# Substitutions in a minibinder against a DUF4143 protein

Target, a DUF4143 domain-containing protein from Parachlamydia acanthamoebae (possibly one domain of it): MHTFNLSLNFGKLLENQVYLDLRRQKKEIFYYSTSEGYEIDFITKVREGQFEMIQVVWDKSDPLTFEREERALISAEKELGIKGRMIDYETYLKSFQTF

Starting minibinder, 94 residues: HIPLRPEDEAALAGVVRELRERFRAEVVAERVPGGFRALVHGPSPRSEDEENPDMITLHLEAKNINFLKAMYITIYRTLAEQPGKLLDNAELIQ

Here is the predicted structure of the unmutated complex.
Amino acid sequence: MHTFNLSLNFGKLLENQVYLDLRRQKKEIFYYSTSEGYEIDFITKVREGQFEMIQVVWDKSDPLTFEREERALISAEKELGIKGRMIDYETYLKSFQTF
Amino acid sequence: HIPLRPEDEAALAGVVRELRERFRAEVVAERVPGGFRALVHGPSPRSEDEENPDMITLHLEAKNINFLKAMYITIYRTLAEQPGKLLDNAELIQ
Repeated sequence: MHTFNLSLNFGKLLENQVYLDLRRQKKEIFYYSTSEGYEIDFITKVREGQFEMIQVVWDKSDPLTFEREERALISAEKELGIKGRMIDYETYLKSFQTF
Repeated sequence: HIPLRPEDEAALAGVVRELRERFRAEVVAERVPGGFRALVHGPSPRSEDEENPDMITLHLEAKNINFLKAMYITIYRTLAEQPGKLLDNAELIQ
């Protein structure tokens, strides 16, 4: 057993967990970047003809992080006309409490 | 030093209990300036021997109580499913 002093990027770890959970739900997953250069983490098909955007952010109470992710969703909604939502650590905990 | 509020004390105890019961972990947690610190020592999710599991030890610091829980669960699931992702997304602190 070894202990290291590591700074984990929980945002990327959470993003990867959301990806795997979407795959387990057999969701089709798409990548998107807006014309303004914002990246959308996931676009999934909810049902035939209905899509949603998902941005993963570890801690949305950080105002700079929240504002950046909110702008990305607003930009993409304007281009695509579909709804978006954020998944943060609290949303994730609620969604997977029965782990 | 600022004492824990009663609601924070109950919430911390709940998280500690959940980690102990659901993950069979030994947990020591305390309030620190800016948040909470925890030492969590429990079975690796990759261990196949329930009686003599491989153990992992995590030193966690978080700004709030639910952060600690989320950090542990995220690490635990990453180790279970894609252990290489921890190294790919880690930065060594000197």

The target site includes an N-terminal strand (His2 to Leu8), a helical stretch running from hydrophobic Phe10, Leu13 and Leu14 to polar Gln17, Asp21 and Arg24, and the aromatics Trp58, Tyr89, Tyr92, Phe96 and Phe99. All structures and binding effects here are computed predictions, not laboratory measurements.

## Step 1: N64P

N64P, in a binder loop, is predicted to weaken binding. Neither the starting design nor this variant settles reliably on the target, so contacts cannot explain the difference. Asn64 stays.

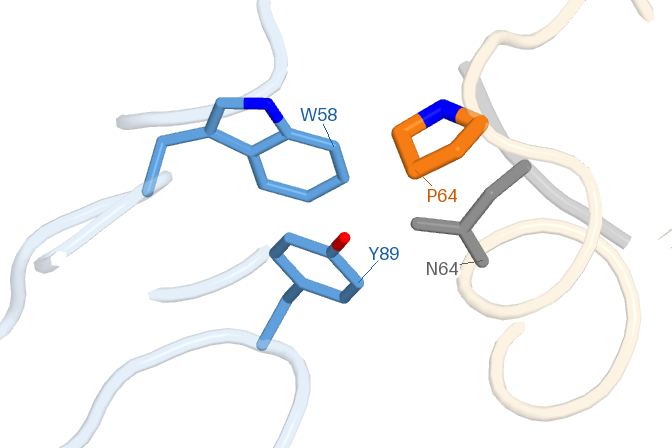
N64P near target Trp58 and Tyr89, with the old binder laid onto the new pose, the old side chain gray, the new one orange and target residues blue. The close-ups each come from a single predicted structure, whose polar contacts are dashed; the text follows the consensus of the predictions, so the two can differ.

## Step 2: E91S

With E91S, in binder strand 4, predicted binding is reduced. A carboxylate gives way to a small hydroxyl, but the placement remains too uncertain to interpret. The starting sequence stands.

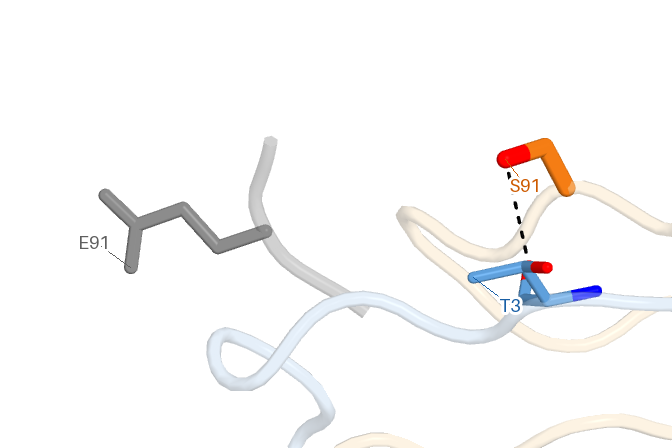
E91S near target Thr3, with the old binder superimposed on the new pose.

## Step 3: L92Q

L92Q, also in strand 4, is predicted to strengthen binding and gives the best design so far. The binder now has a readable interface, yet Gln92 makes no consistent target contact, leaving the gain unexplained.

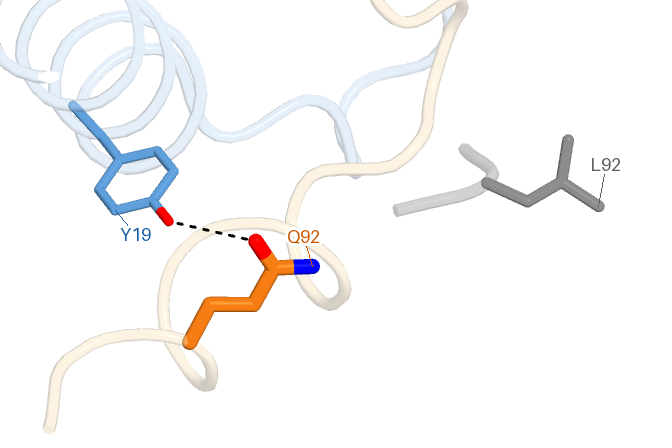
L92Q near target Tyr19, with the old binder superimposed on the new pose.

## Step 4: L58W

The L58W variant is predicted to bind worse and is dropped. Leu58, in binder strand 3, only grazes target Phe4. With tryptophan the docking becomes uncertain, perhaps because the indole is too bulky here.

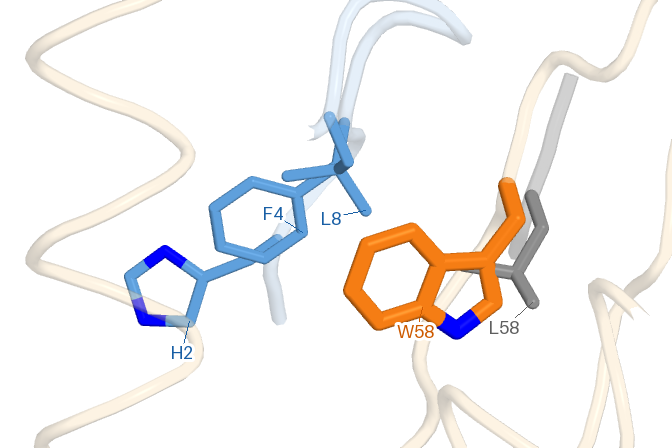
L58W with target His2, Phe4 and Leu8.

## Step 5: R77L

R77L is predicted to weaken binding. Arg77, in binder helix 2, hydrogen bonds to target Gln17 and Tyr92, forms a salt bridge with Asp21 and lies against Phe96 and Phe99. Leucine cannot supply the polar interactions, and no reliable complex emerges. Arginine stays, apparently worth its closeness to the target's positive Arg24.

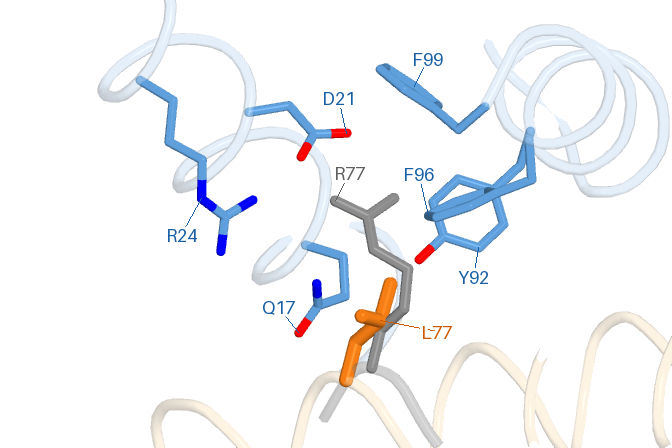
R77L with target Gln17, Asp21, Arg24 and Tyr92.

## Step 6: A70P/R77D/L86F

Predicted binding is sharply reduced by A70P/R77D/L86F, and the set is discarded. Beforehand, binder Ala70 touches target Trp58, Tyr89 and Leu93, and binder Leu86 touches Leu13; afterwards the placement is uncertain. Proline may distort helix 2, aspartate may repel target Asp21, and phenylalanine may crowd, but these effects are not separated.

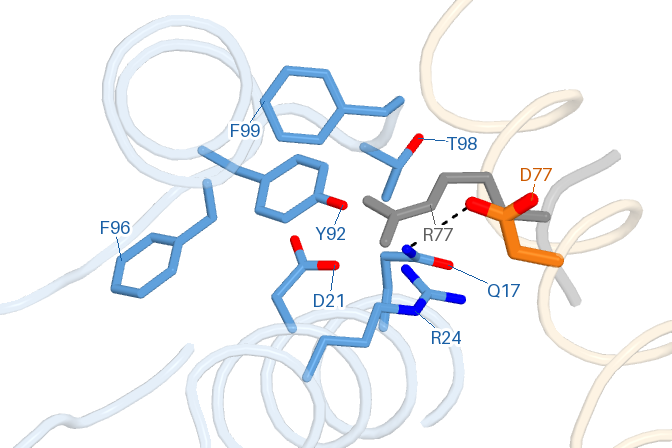
R77D with target Gln17, Asp21, Arg24 and Tyr92.

## Step 7: F67W

F67W, in helix 2, is predicted to strengthen binding and is kept. Tryptophan preserves the packing against target Trp58, Asp59 and Tyr89 and adds a hydrogen bond to Asp59. That bond may help, as may new contacts from binder Arg22 to the target's Phe99 backbone and binder Leu86 to target Phe4.

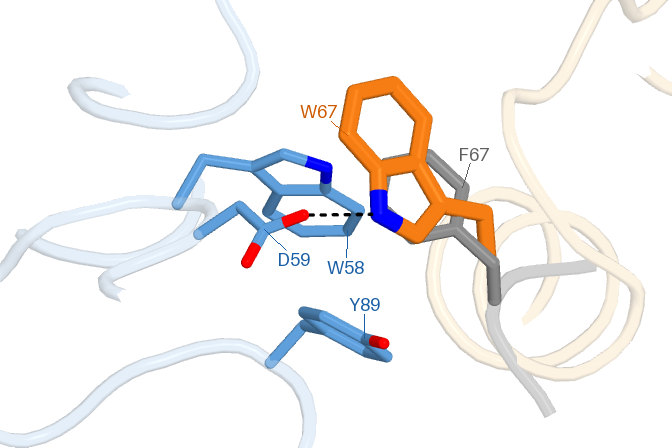
F67W with target Trp58, Asp59 and Tyr89.

## Step 8: M71L

The M71L variant is predicted to bind far worse, so Met71 stays. Both side chains meet target Phe10 and Trp58, but helix 2 neighbours Ile73 and Thr74 lose target Tyr92 and Phe10, respectively. Branched leucine may seat the helix less well than flexible methionine.

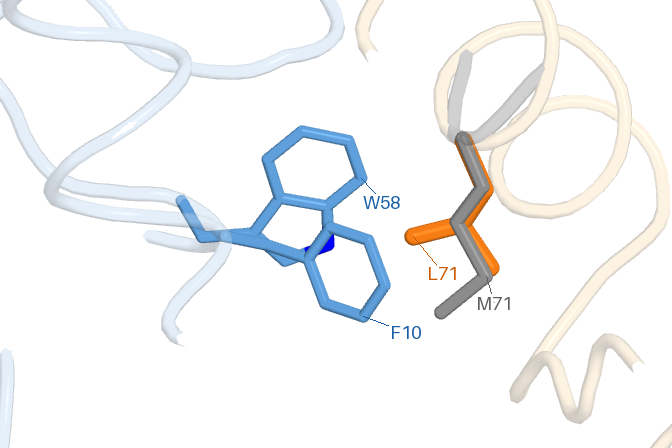
M71L with target Phe10 and Trp58.

## Step 9: T74I

With T74I, predicted binding is improved, and the substitution carries forward. Threonine touches target Phe10 and Leu13; isoleucine reaches Leu13, Leu14, Trp58 and Tyr92, a hydrophobic patch that probably prefers carbon to a hydroxyl. Binder Thr78 gains a hydrogen bond to target Gln17, although binder Thr57 loses backbone pairing with His2 and Phe4.

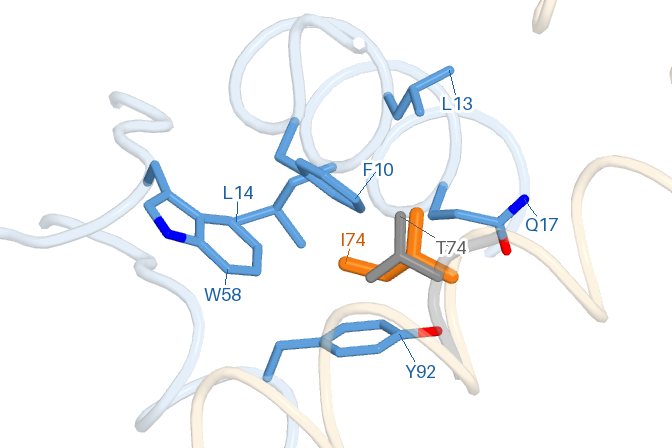
T74I with target Phe10, Leu13, Leu14, Trp58 and Tyr92.

## Step 10: E9R/W67M/Q92L

E9R/W67M/Q92L is predicted to strengthen binding, and all three enter the best design so far. Binder Arg9, like the glutamate before it, has no lasting target contact. Met67 keeps tryptophan's packing partners without the hydrogen bond to target Asp59. Restored Leu92 rests on target Phe4 and Leu6, where glutamine only brushes Leu6. That packing could help, but no substitution is isolated.

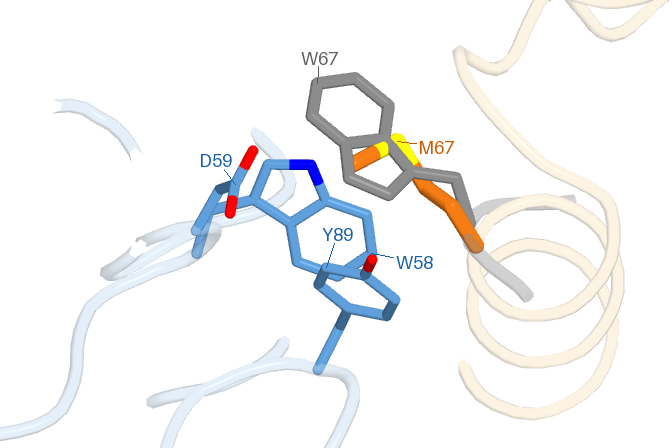
W67M with target Trp58, Asp59 and Tyr89.

## Step 11: M67E/I74L/N89L

The M67E/I74L/N89L variant is predicted to bind worse and is set aside. Glu67 hydrogen bonds to target Trp58 but brings negative charge near Asp59. Binder Leu74 trades target Leu13 for Gln17, and Leu89, in binder helix 3, loses the backbone hydrogen bond to target Asn9. Any of these may contribute.

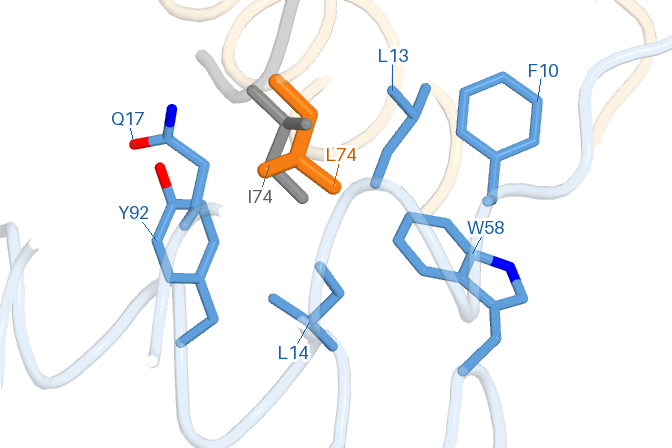
I74L with target Leu13, Leu14, Gln17, Trp58 and Tyr92.

## Step 12: K69I/R77Y/K85R

K69I/R77Y/K85R reduces predicted binding and is not kept. Binder Ile69 still touches target Leu93, and binder Arg85 adds a hydrogen bond to Asn16. Tyr77 retains only target Phe96, giving up arginine's hydrogen bonds and salt bridge. Step 5 makes this a plausible cause, though the other substitutions may share in it.

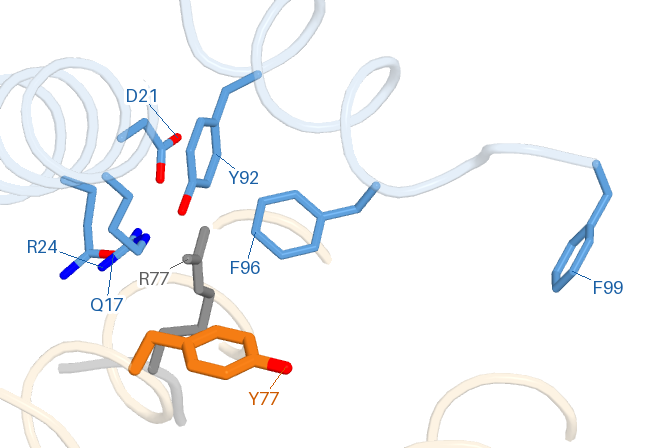
R77Y with target Gln17, Asp21, Tyr92 and Phe96.

## Step 13: T78F

T78F is predicted to weaken binding, so Thr78 remains in helix 2. The ring exchanges a hydrogen bond to target Gln17 for packing against Leu13, while binder Gln82 and Lys85 lose target Asn16. A small polar residue seems to fit this edge of the hydrophobic patch better.

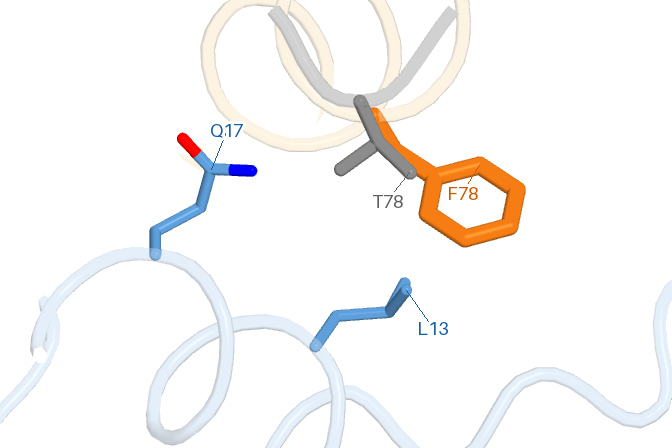
T78F with target Leu13 and Gln17.

## Step 14: N66Q/Q82M/I93M

Predicted binding is essentially unchanged by N66Q/Q82M/I93M, and the set is not adopted. Binder Gln66 only skims target Tyr89 and Leu93, Met82 gives up target Asn16 and Leu20, and Met93 loses backbone pairing with target Asn5. These thinner contacts do not explain the even result.

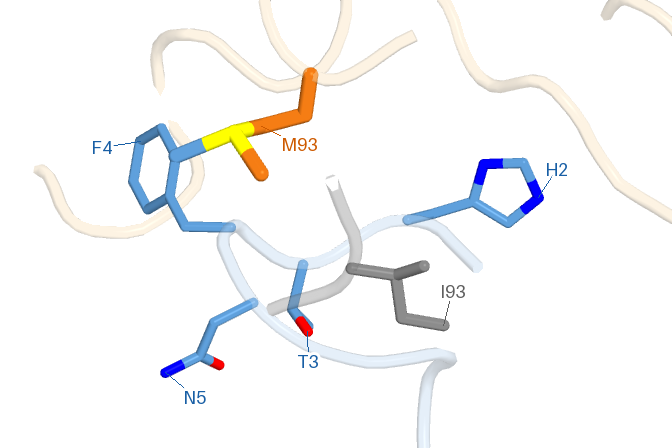
I93M near target His2, Thr3, Phe4 and Asn5, with the old binder superimposed on the new pose.

## Step 15: N66T/R77P/I93V

The N66T/R77P/I93V variant is predicted to bind worse and is dropped. Binder Thr66 shifts from target Leu93 to Tyr89, and binder Val93 keeps isoleucine's contacts. Pro77 reduces arginine's network to a faint touch on target Gln17 and may bend helix 2, making it the likeliest cause, though not an isolated one.

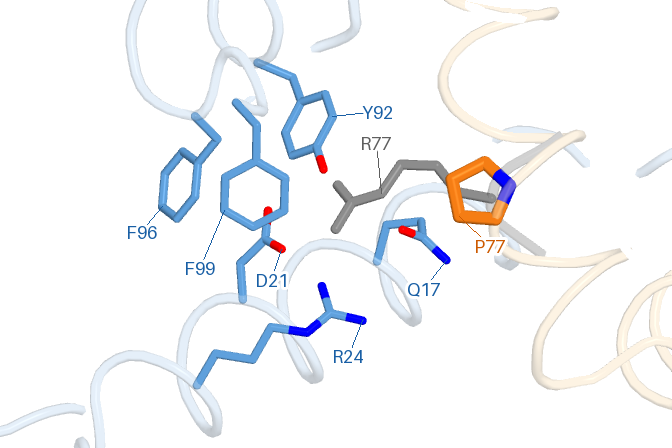
R77P with target Gln17, Asp21, Arg24 and Tyr92.

## Step 16: N64Q

N64Q is predicted to weaken binding greatly and is rejected. Binder Asn64 hydrogen bonds to target Tyr89, whereas glutamine, one methylene longer, finds no stable partner. Binder Arg77 also loses its hydrogen bond to target Gln17. Contact between this loop and Tyr89 may help position helix 2.

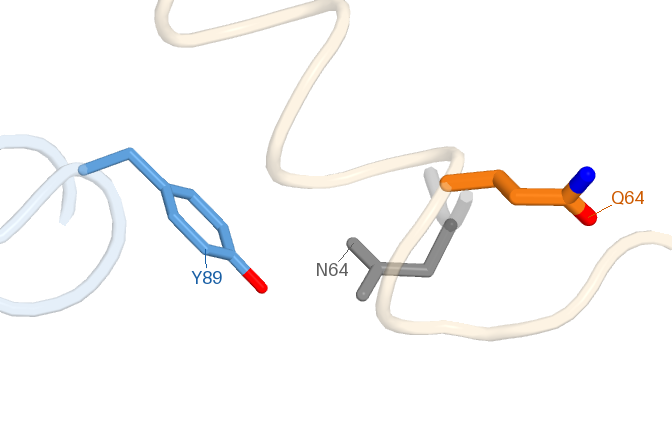
N64Q with target Tyr89.

## Step 17: E81D

E81D leaves predicted binding about the same, and Glu81 stays in helix 2. The shorter aspartate keeps the salt bridge to target Arg24 and the contact with Leu20. It loses the hydrogen bond to Gln17, which therefore appears dispensable.

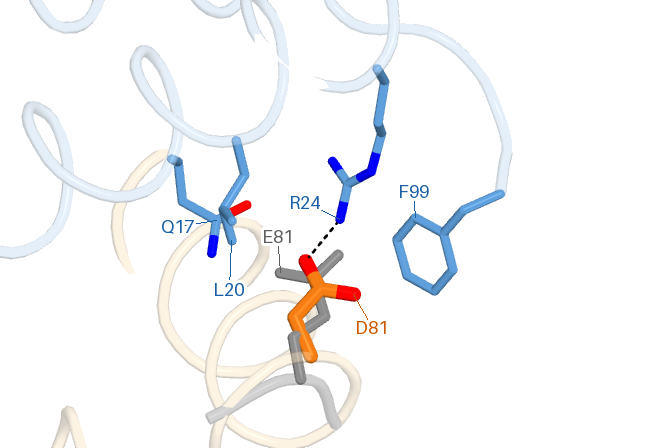
E81D with target Gln17, Leu20 and Arg24.

## Step 18: N64P

N64P is predicted to strengthen binding and is kept. Proline replaces the hydrogen bond to target Tyr89 with packing and may stiffen the loop. Binder Asp54 and Met55 also gain contacts along target His2 to Phe4. The same substitution fares worse in step 1, so its value seems to depend on the surrounding interface.

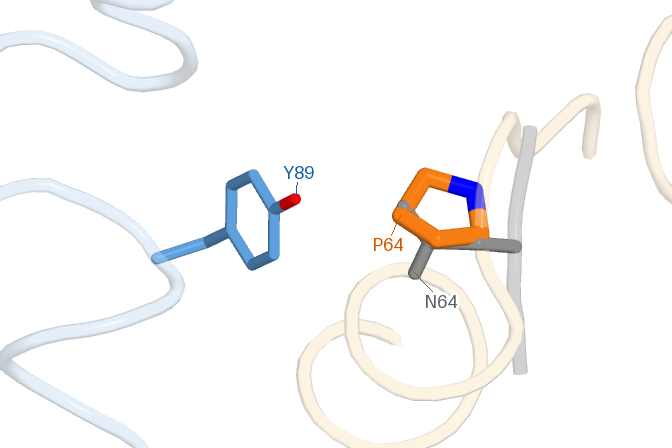
N64P with target Tyr89.

## The final design

The best design overall comes from step 18: HIPLRPEDRAALAGVVRELRERFRAEVVAERVPGGFRALVHGPSPRSEDEENPDMITLHLEAKPINMLKAMYIIIYRTLAEQPGKLLDNAELIQ

It carries E9R/N64P/F67M/T74I, with position 92 back at leucine. It is predicted to bind far better than the start, through a confidently modelled interface.

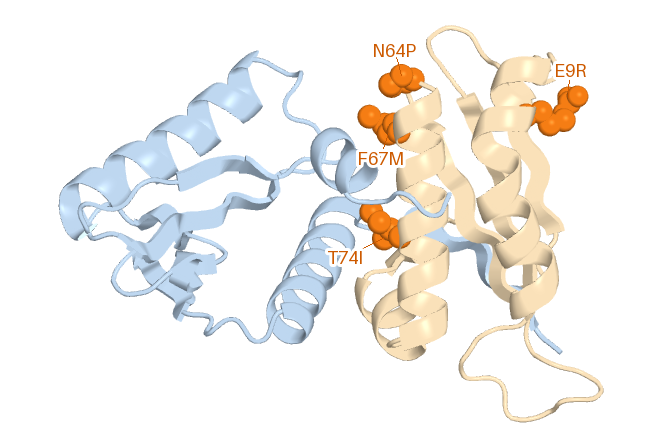
The whole final complex, with the target pale blue, the binder pale orange and side chains that differ from the start as orange spheres.

## What this target wants

The predictions favor a binder that pairs backbone with the target's N-terminal strand, here through residues 55, 57, 59, 91 and 93, and lays a helix across the aromatic surface. On the binder, they favor Pro64 against Tyr89, methionine or tryptophan at 67 beside Trp58, flexible Met71 against Phe10, and hydrophobic Ile74 among Leu13, Leu14 and Tyr92.

At the polar edge, they favor binder Arg77 to engage target Gln17, Asp21 and Tyr92, and small, polar Thr78 beside Gln17. Either acidic residue at 81 pairs with target Arg24.

They disfavor bulky aromatics at binder positions 58 and 78, leucine at 71, glutamine at 64 and every tested replacement of Arg77. Prolines within helix 2 and negative charge beside target Asp59 also look unfavorable, though that evidence comes only from combined substitutions.